Side-chain replacements in a minibinder against a DUF2218 protein

The target is a DUF2218 domain-containing protein from Phenylobacterium sp., or possibly one domain of it: MRSSSTIVTDHSHLYMAQLCHHFVDGAVAVLRDREGRIAFEAGEVYLRSSPVTLMILAQAPEPEALSVLEQTVEDQLRRLAEREPDLDVEWRRAPQPVDARP

The starting design is a minibinder of 93 residues: SRAELREFIRRLLRFIRESGLAAEPFDELAFRVMFDVERALEETGGDAPAALRQLLDRSAPDFVEIFSRYQDPESVERFREFLRRERREVFAN

Computed backbone of the complex, before any changes:
């Protein structure tokens, strides 16, 4: 299962770096230039930053595991973004291709 | 200012979301937007007003083309109209 959120913010590079740094103790995090990856036990999170947007892509095998990833990342992002309390973090889920048979 | 660029991107993504695109087409378009914003800022030396004008001139047709793969012609025309309105606002200043 996959879920994505695209967040409009001028602080996308900073938030991406802070998210990867925060989770390095409990997960494997890799940070490069405009990309980040966080490998949680429940699944993976990919991040891509641009000057005015942060894209977050979460992948997990099951809906509940995916919800844990979404909530874990969103909760930390909102703590980092105290000066942007109105930050719009909406998740969009795509069905698994195996489950979405014609 | 960068605020104008940011607010345009926010309105653009909201329009696309409200159009009813499925998650995968939405992500395709959002990635294209993200890439073109990066390029526009690089090519304009970080001049956000100039980058916004470049997006409306050069990138908007490509956004419409991607959108048109997944939406009916009436929805595509509403998207073109949205982009024309945004363009008028930006180029009037």
């Amino acid at each position: 299962m996959r879920s994505s959120s695209t967040i409009v913010t001028d602080h996308s590079h900073l938030y991406m770096a802070q998210l990867c740094h925060h989770f390095v103790d409990g997960a494997v995090a890799v940070l490069r230039d405009r990309e980040g990856r966080i490998a949680f036990e429940a699944g993976e999170v990919y991040l891509r930053s641009s000057p005015v947007t942060l894209m977050i892509l979460a992948q997990a095998p099951e809906p509940e595991a995916l919800s844990v990833l979404e909530q874990t990342v969103e909760d930390q992002l909102r703590r980092l973004a105290e000066r942007e309390p109105d930050l719009d973090v909406e998740w969009r889920r795509a069905p698994q291709p195996v489950d979405a048979r014609p | 200012s960068r605020a104008e660029l940011r607010e345009f991107i926010r309105r653009l993504l909201r329009f696309i979301r409200e159009s009813g695109l499925a998650a995968e087409p939405f992500d395709e378009l959002a990635f294209r937007v993200m890439f073109d914003v990066e390029r526009a800022l690089e090519e304009t030396g970080g001049d956000a007003p100039a980058a916004l004008r470049q997006l409306l001139d050069r990138s908007a047709p490509d956004f419409v083309e991607i959108f048109s793969r997944y939406q009916d012609p009436e929805s595509v025309e509403r998207f073109r109209e949205f982009l024309r309105r945004e363009r008028r606002e930006v180029f009037a200043n």

The site spans target strands carrying Ser4, Thr6, Val8, Arg48, Ser50 and Met55, and loops carrying Asp10, Arg34, Pro51, Val52 and Arg92. The binder meets it mainly with its first two helices and the loop between them. All structures and changes in binding described here come from computation, not experiment. Each mutant is built on, and compared with, the best design so far, called the incumbent.

The first mutant is R17Y+L21Y+A23Y. Binder Arg17 forms a salt bridge with target Glu90, while in the binder's loop Leu21 makes a backbone hydrogen bond to target Arg92 and Ala23 rests against target Arg92 and Ala94. In this mutant, the predicted hold on the target is much weaker. Tyr17 hydrogen-bonds to target Thr6, Tyr17 and Tyr23 lean on target Arg92, and Tyr21 finds no lasting partner. The lost salt bridge or the added bulk may be responsible, but the replacements cannot be judged separately.

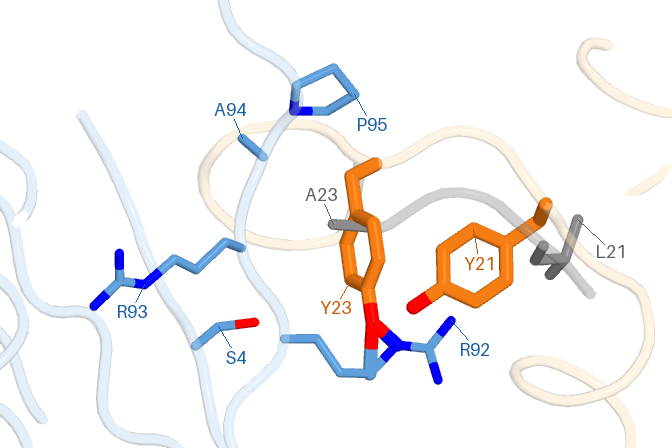
A23Y and L21Y near target Arg92, Ala94 and Pro95, with old side chains in gray, new ones in orange and target residues in blue. Only one of the repeated predictions is pictured each time, with dashes for its possible hydrogen bonds; the text goes by what most predictions agree on, which may be fewer bonds.

F31L replaces a phenylalanine in the binder's second helix that lies against target Tyr46 and Met55. We would expect binding to be stronger than the incumbent's. Leu31 keeps only the Met55 contact, and binder Ile9 now reaches target Val52. A smaller side chain that is still nonpolar may let the helices settle more comfortably. F31L is carried forward.

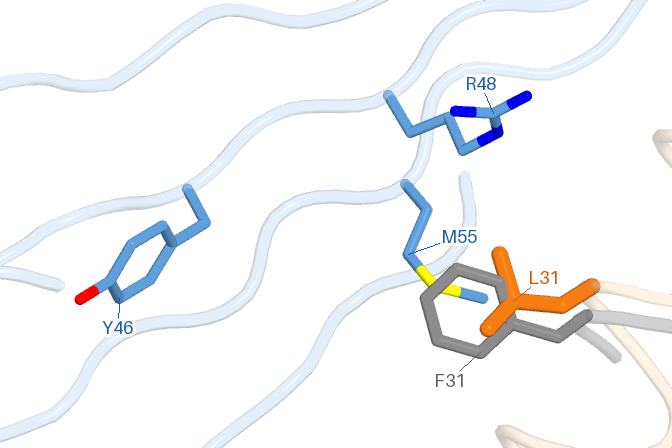
F31L beside target Tyr46, Arg48 and Met55.

In the incumbent, binder Arg2 hydrogen-bonds to the backbone of target Pro51, Arg17 pairs with target Glu90, and Met34 nestles among target Arg48, Ser50, Thr53 and Met55. R2K+R17N+M34Y changes all three. Its predicted effect on binding is highly detrimental. No reliable bound arrangement emerges, so there are no new contacts to interpret and no single replacement can be blamed.

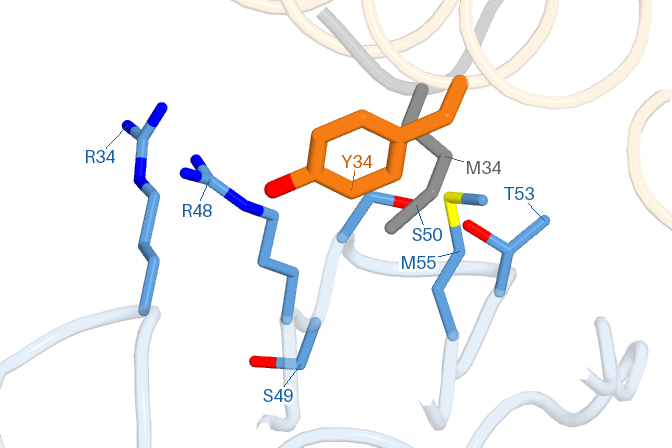
M34Y among target Arg48, Ser50, Thr53 and Met55.

M34Q alters the same methionine alone, setting an amide of similar length among target Arg48, Ser50, Thr53 and Met55. With it, the binder is predicted to grip the target far worse. Gln34 hydrogen-bonds to both backbone and side chain of target Arg48 and Thr53, but no longer packs against Met55. The new bonds probably fail to repay the cost of stripping water from an amide and giving up nonpolar contact.

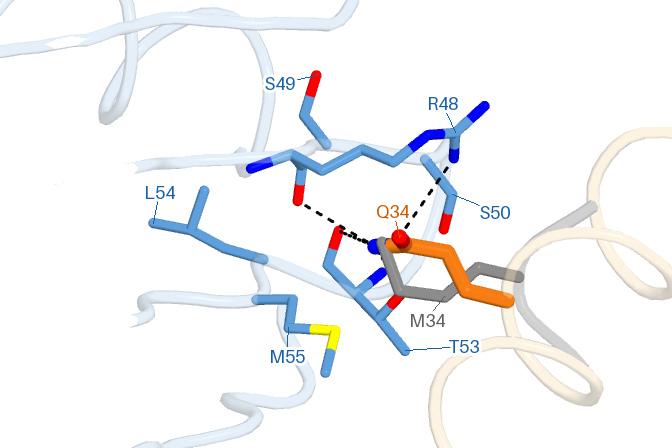
M34Q with target Arg48, Ser50, Thr53 and Met55.

R6Y+R17L+L31K replaces binder Arg6, which lies on target Val8 and pairs with Asp10, along with Arg17, the partner of target Glu90, and Leu31, which touches target Met55. Introduced together, these replacements are predicted to impair binding severely. The mutant cannot be placed on the target with confidence. Removing salt bridges and charging a nonpolar contact are both plausible causes.

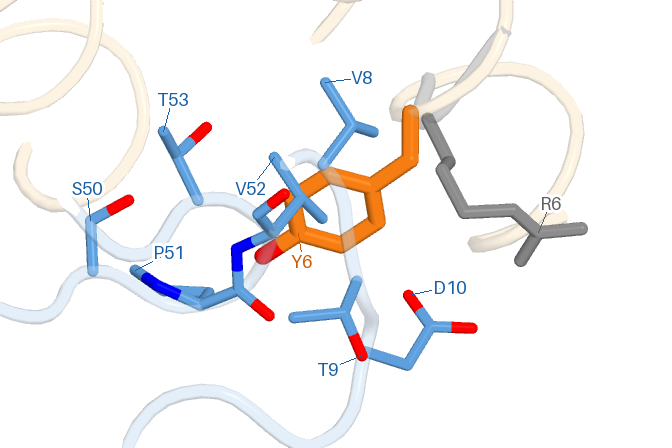
R6Y near target Val8, Asp10 and Val52, with the mutant superimposed on the incumbent's pose.

F26E puts a carboxylate in place of a ring in the binder's second helix that rests on target Arg92. This mutant is predicted to be a weaker binder than the incumbent. Glu26 forms a salt bridge with Arg92, and others appear from binder Arg2 to target Asp10 and from binder Arg14 to target Asp88 and Glu90. Binder Ile9, however, leaves target Val52. Charge pairs exposed to water may be worth less than the packing they displace.

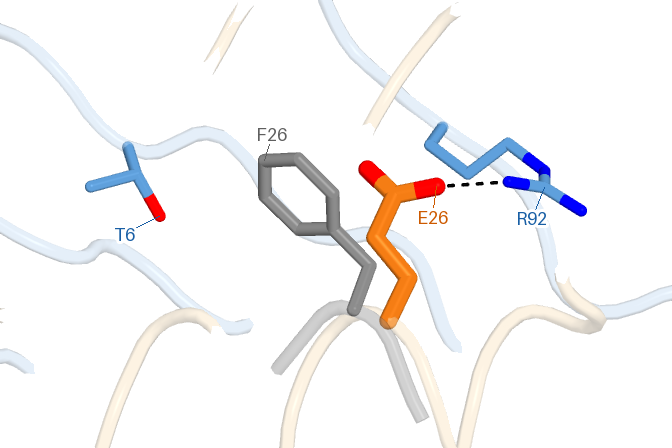
F26E with target Thr6 and Arg92.

L31E brings a carboxylate to the position where binder Leu31 touches target Met55. The modelled hold on the target is much weaker, and no dependable complex is found. Although target Arg48 is nearby as a possible partner, the position appears to need a nonpolar group, consistent with the earlier mutant containing Lys31.

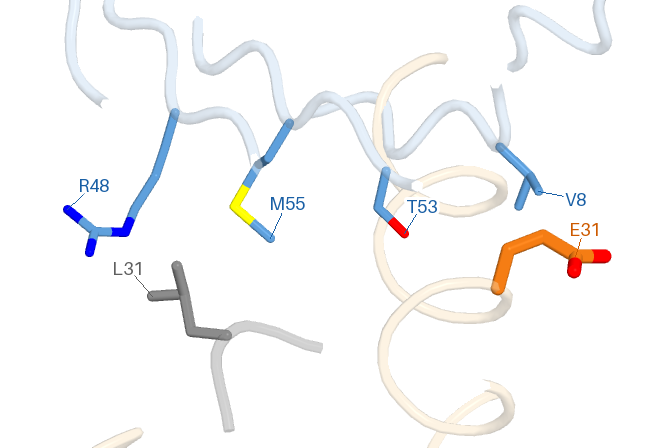
L31E near target Arg48, Thr53 and Met55, with the mutant overlaid on the incumbent's pose.

R10K exchanges one basic residue for another where the binder's first helix lies on target Val8. We would expect binding on par with the incumbent's. Lys10 makes the same contact, probably because either residue can offer valine a run of methylene groups. The incumbent is retained.

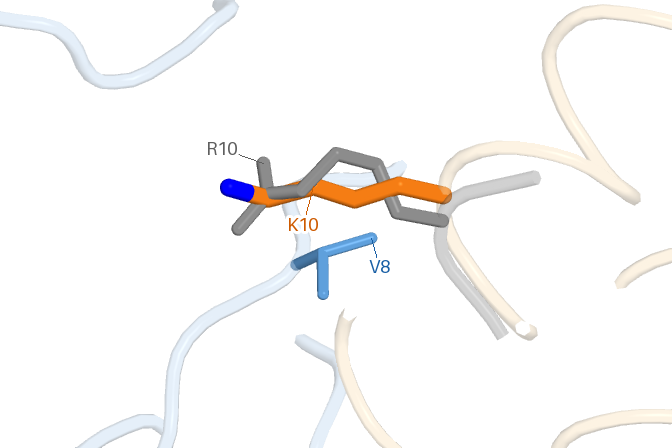
R10K beside target Val8.

R6H shortens the binder residue that covers target Val8 and forms a salt bridge with Asp10. The computed effect on binding is strongly unfavorable. His6 touches target Val8, Asp10 and Val52, but a hydrogen bond to Asp10 replaces the salt bridge. Binder Arg2 now pairs with Asp10 and releases the backbone of target Pro51. Histidine, short and mostly uncharged, seems a poor substitute for arginine's reach and charge.

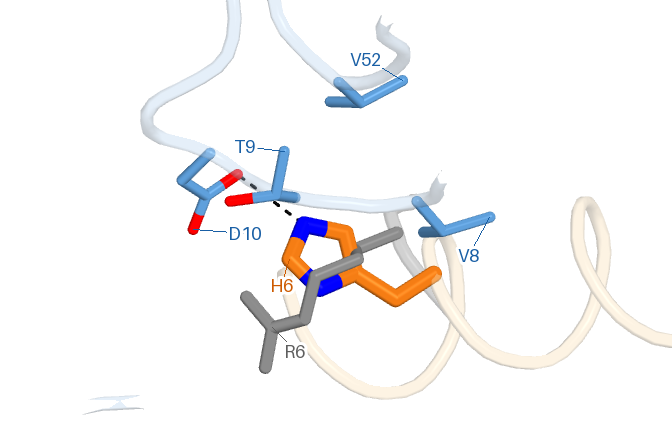
R6H with target Val8, Asp10 and Val52.

M34F tests an aromatic ring where binder Met34 sits among target Arg48, Ser50, Thr53 and Met55. With it, the binder is expected to grip the target far worse. Phe34 keeps most of these neighbors, trading Ser50 for Ser49, but binder Glu38 loses its packing against target Arg34 and Pro51, and binder Ile9 leaves target Val52. Taken with the glutamine result, this suggests that the position needs methionine's slim, flexible shape as well as its nonpolar character.

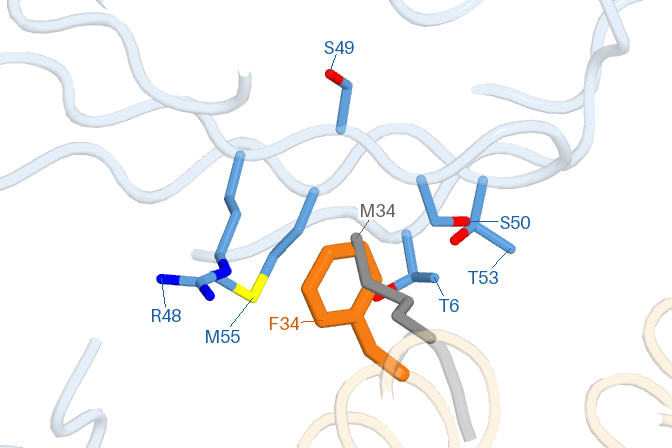
M34F among target Arg48, Ser49, Thr53 and Met55.

L21E changes a binder loop residue that has no persistent target contact in the incumbent. The replacement is predicted to impair binding greatly. Glu21 makes a backbone hydrogen bond to target Arg92, as do binder Arg17 and Gly20, while binder Ile9 loses target Val52 and Met34 loses target Ser50. These shifts do not readily explain so large a loss. Leucine may help to support the binder's own loop.

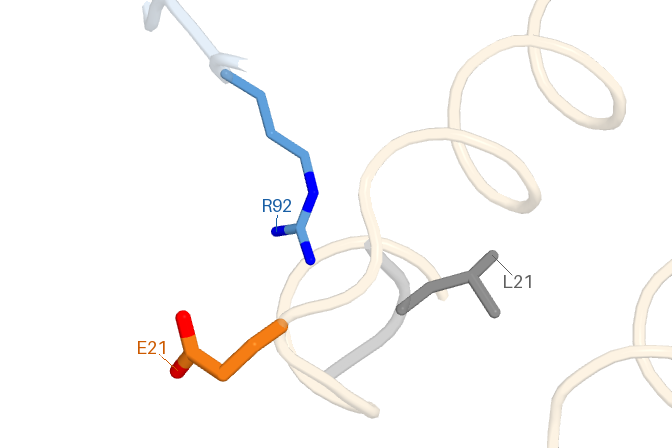
L21E near target Arg92, with the incumbent laid onto the mutant's pose.

L21V places a smaller, branched hydrocarbon at the same uncontacted position. This mutant is predicted to bind much like the incumbent, which stays in place. Val21 also makes the backbone hydrogen bond to target Arg92, so that bond cannot account for the difference from glutamate. Keeping the side chain nonpolar is the likelier explanation.

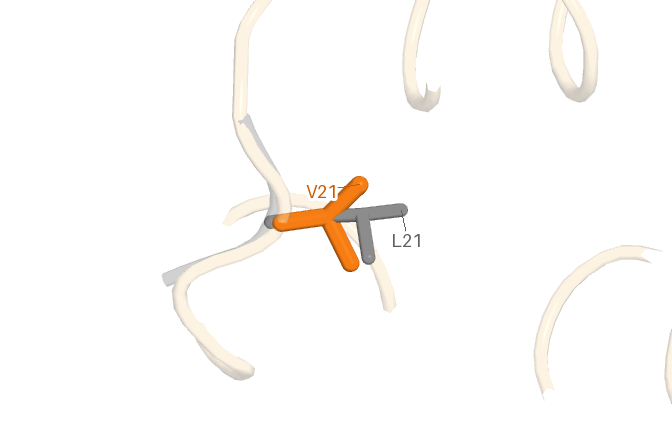
L21V, with no target residue close enough to be drawn.

L41K replaces the leucine in the binder's second helix that rests on target Pro51. The predicted hold on the target is much weaker. Lys41 still touches Pro51, and the first helix even gains contacts with target Asp10 and Val52, so the contacts give no clear reason. A proline ring offers nothing to offset a charge, and probably suits leucine better.

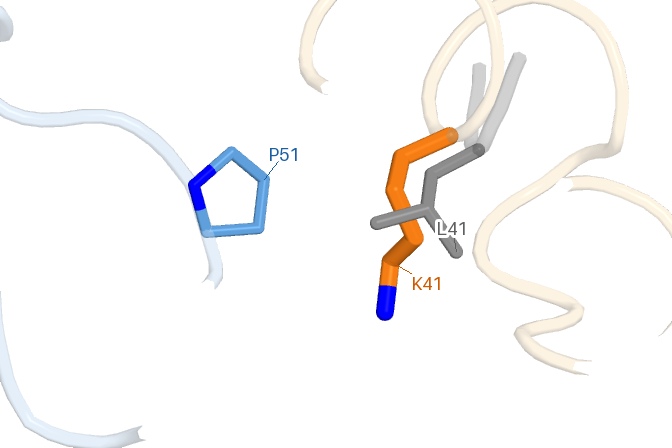
L41K against target Pro51.

R2E+F26H+V37I alters binder Arg2, bonded to the backbone of target Pro51, Phe26, resting on target Arg92, and Val37, which only grazes target Val52. We would expect binding to be far weaker than the incumbent's. No trustworthy placement is obtained. Glu2 could be repelled by target Asp10, but its contribution cannot be separated from the others.

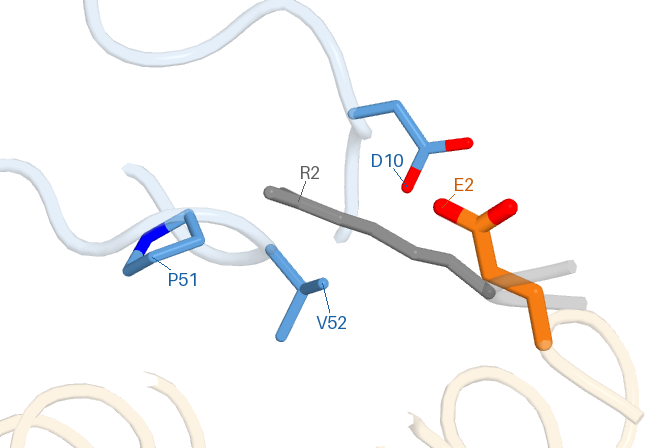
R2E near target Asp10, Pro51 and Val52.

I9H introduces a polar ring where binder Ile9, in the first helix, meets target Val52. Its predicted effect is highly detrimental. His9 turns instead to target Val8 and Thr53, hydrogen-bonding to the latter, and binder Glu38 loses its packing against target Arg34. As at position 34, a new hydrogen bond seems not to compensate for a lost nonpolar contact.

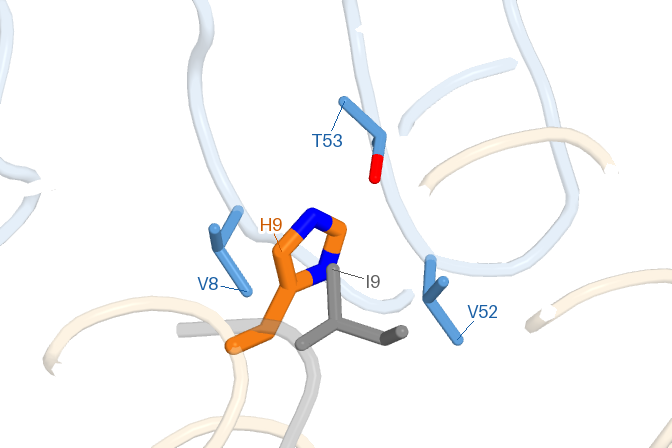
I9H among target Val8, Val52 and Thr53.

L13F+A22I+D27N replaces binder Leu13, which only brushes target Thr6, Val8 and Thr53, Ala22, a loop residue without a regular partner, and Asp27, which hydrogen-bonds to target Ser4. With these replacements, the binder is predicted to grip the target better. Phe13 packs against the residues that leucine brushed, Ile22 reaches target Pro95, and Asn27 keeps the Ser4 bond. Binder Phe26 moves from target Arg92 to Thr6, Leu31 gains target Arg48, and Arg17 gives up its salt bridge with target Glu90. Fuller nonpolar packing is a likely reason, though no replacement can be credited alone. All three are carried forward.

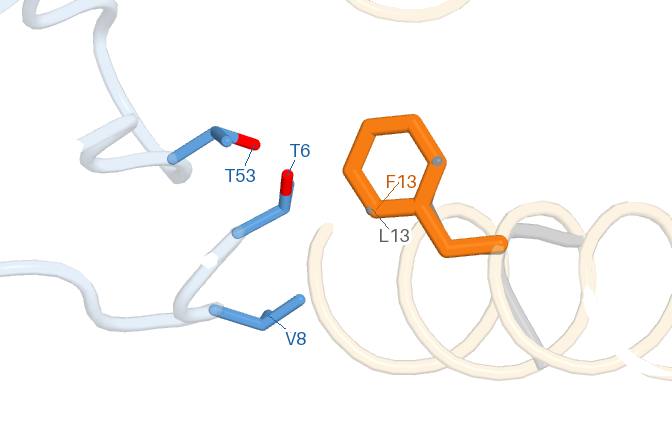
L13F against target Thr6, Val8 and Thr53.

M34Q is tried on this new incumbent, where binder Met34 contacts target Arg48, Ser49, Ser50, Thr53 and Met55. It is predicted to impair binding severely, and this time no credible complex is found. The added packing elsewhere apparently does not relieve the need for methionine.

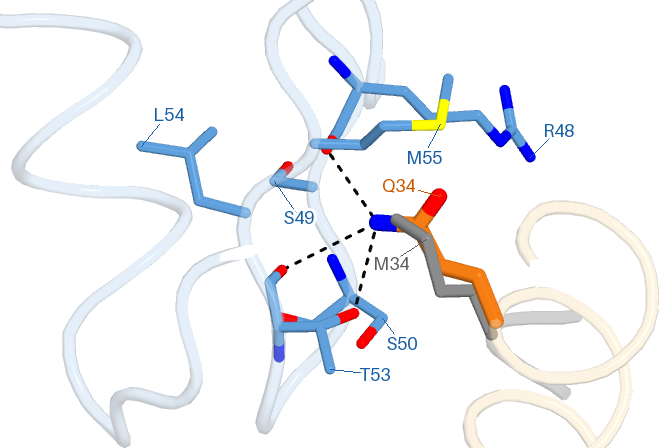
M34Q among target Arg48, Ser49, Ser50, Thr53 and Met55.

The best design overall is therefore L13F+A22I+D27N+F31L. Its interface is modelled with confidence, and it is predicted to bind far better than the starting design.

Its sequence is: SRAELREFIRRLFRFIRESGLIAEPFNELALRVMFDVERALEETGGDAPAALRQLLDRSAPDFVEIFSRYQDPESVERFREFLRRERREVFAN

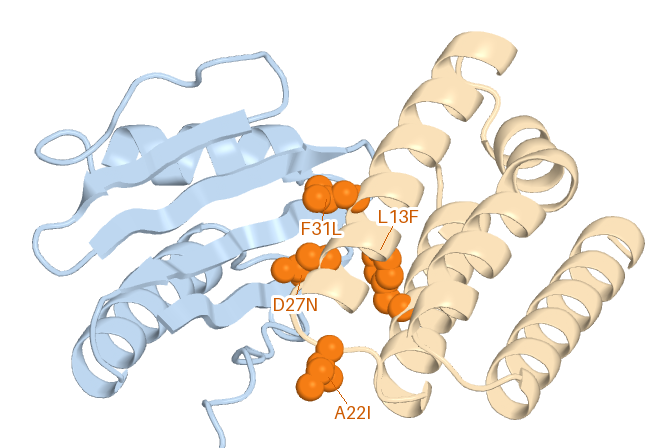
The final complex, with the target in pale blue, the binder in pale orange and side chains that differ from the start as orange spheres.

The predictions favor a binder that covers this site with well-fitted nonpolar side chains. Its second helix should offer methionine at position 34 to the surface around target Arg48, Thr53 and Met55, leucine rather than phenylalanine at 31 beside target Met55, and leucine at 41 on target Pro51. Phenylalanine is preferred to glutamate at 26. In the first helix, Ile9 suits target Val52, and Arg6 supplies a long, positive partner for target Asp10, while position 10 accepts arginine or lysine. Phe13, Ile22 and Asn27 are favored as a set. Binder Glu24 and Glu38 pair with target Arg2 and Arg34, although their importance is untested.

The predictions disfavor charge at binder positions 21, 31 and 41, histidine at 6 or 9, and either an amide or a ring at 34. Above all, they argue against trading a snug nonpolar contact for an extra hydrogen bond or salt bridge.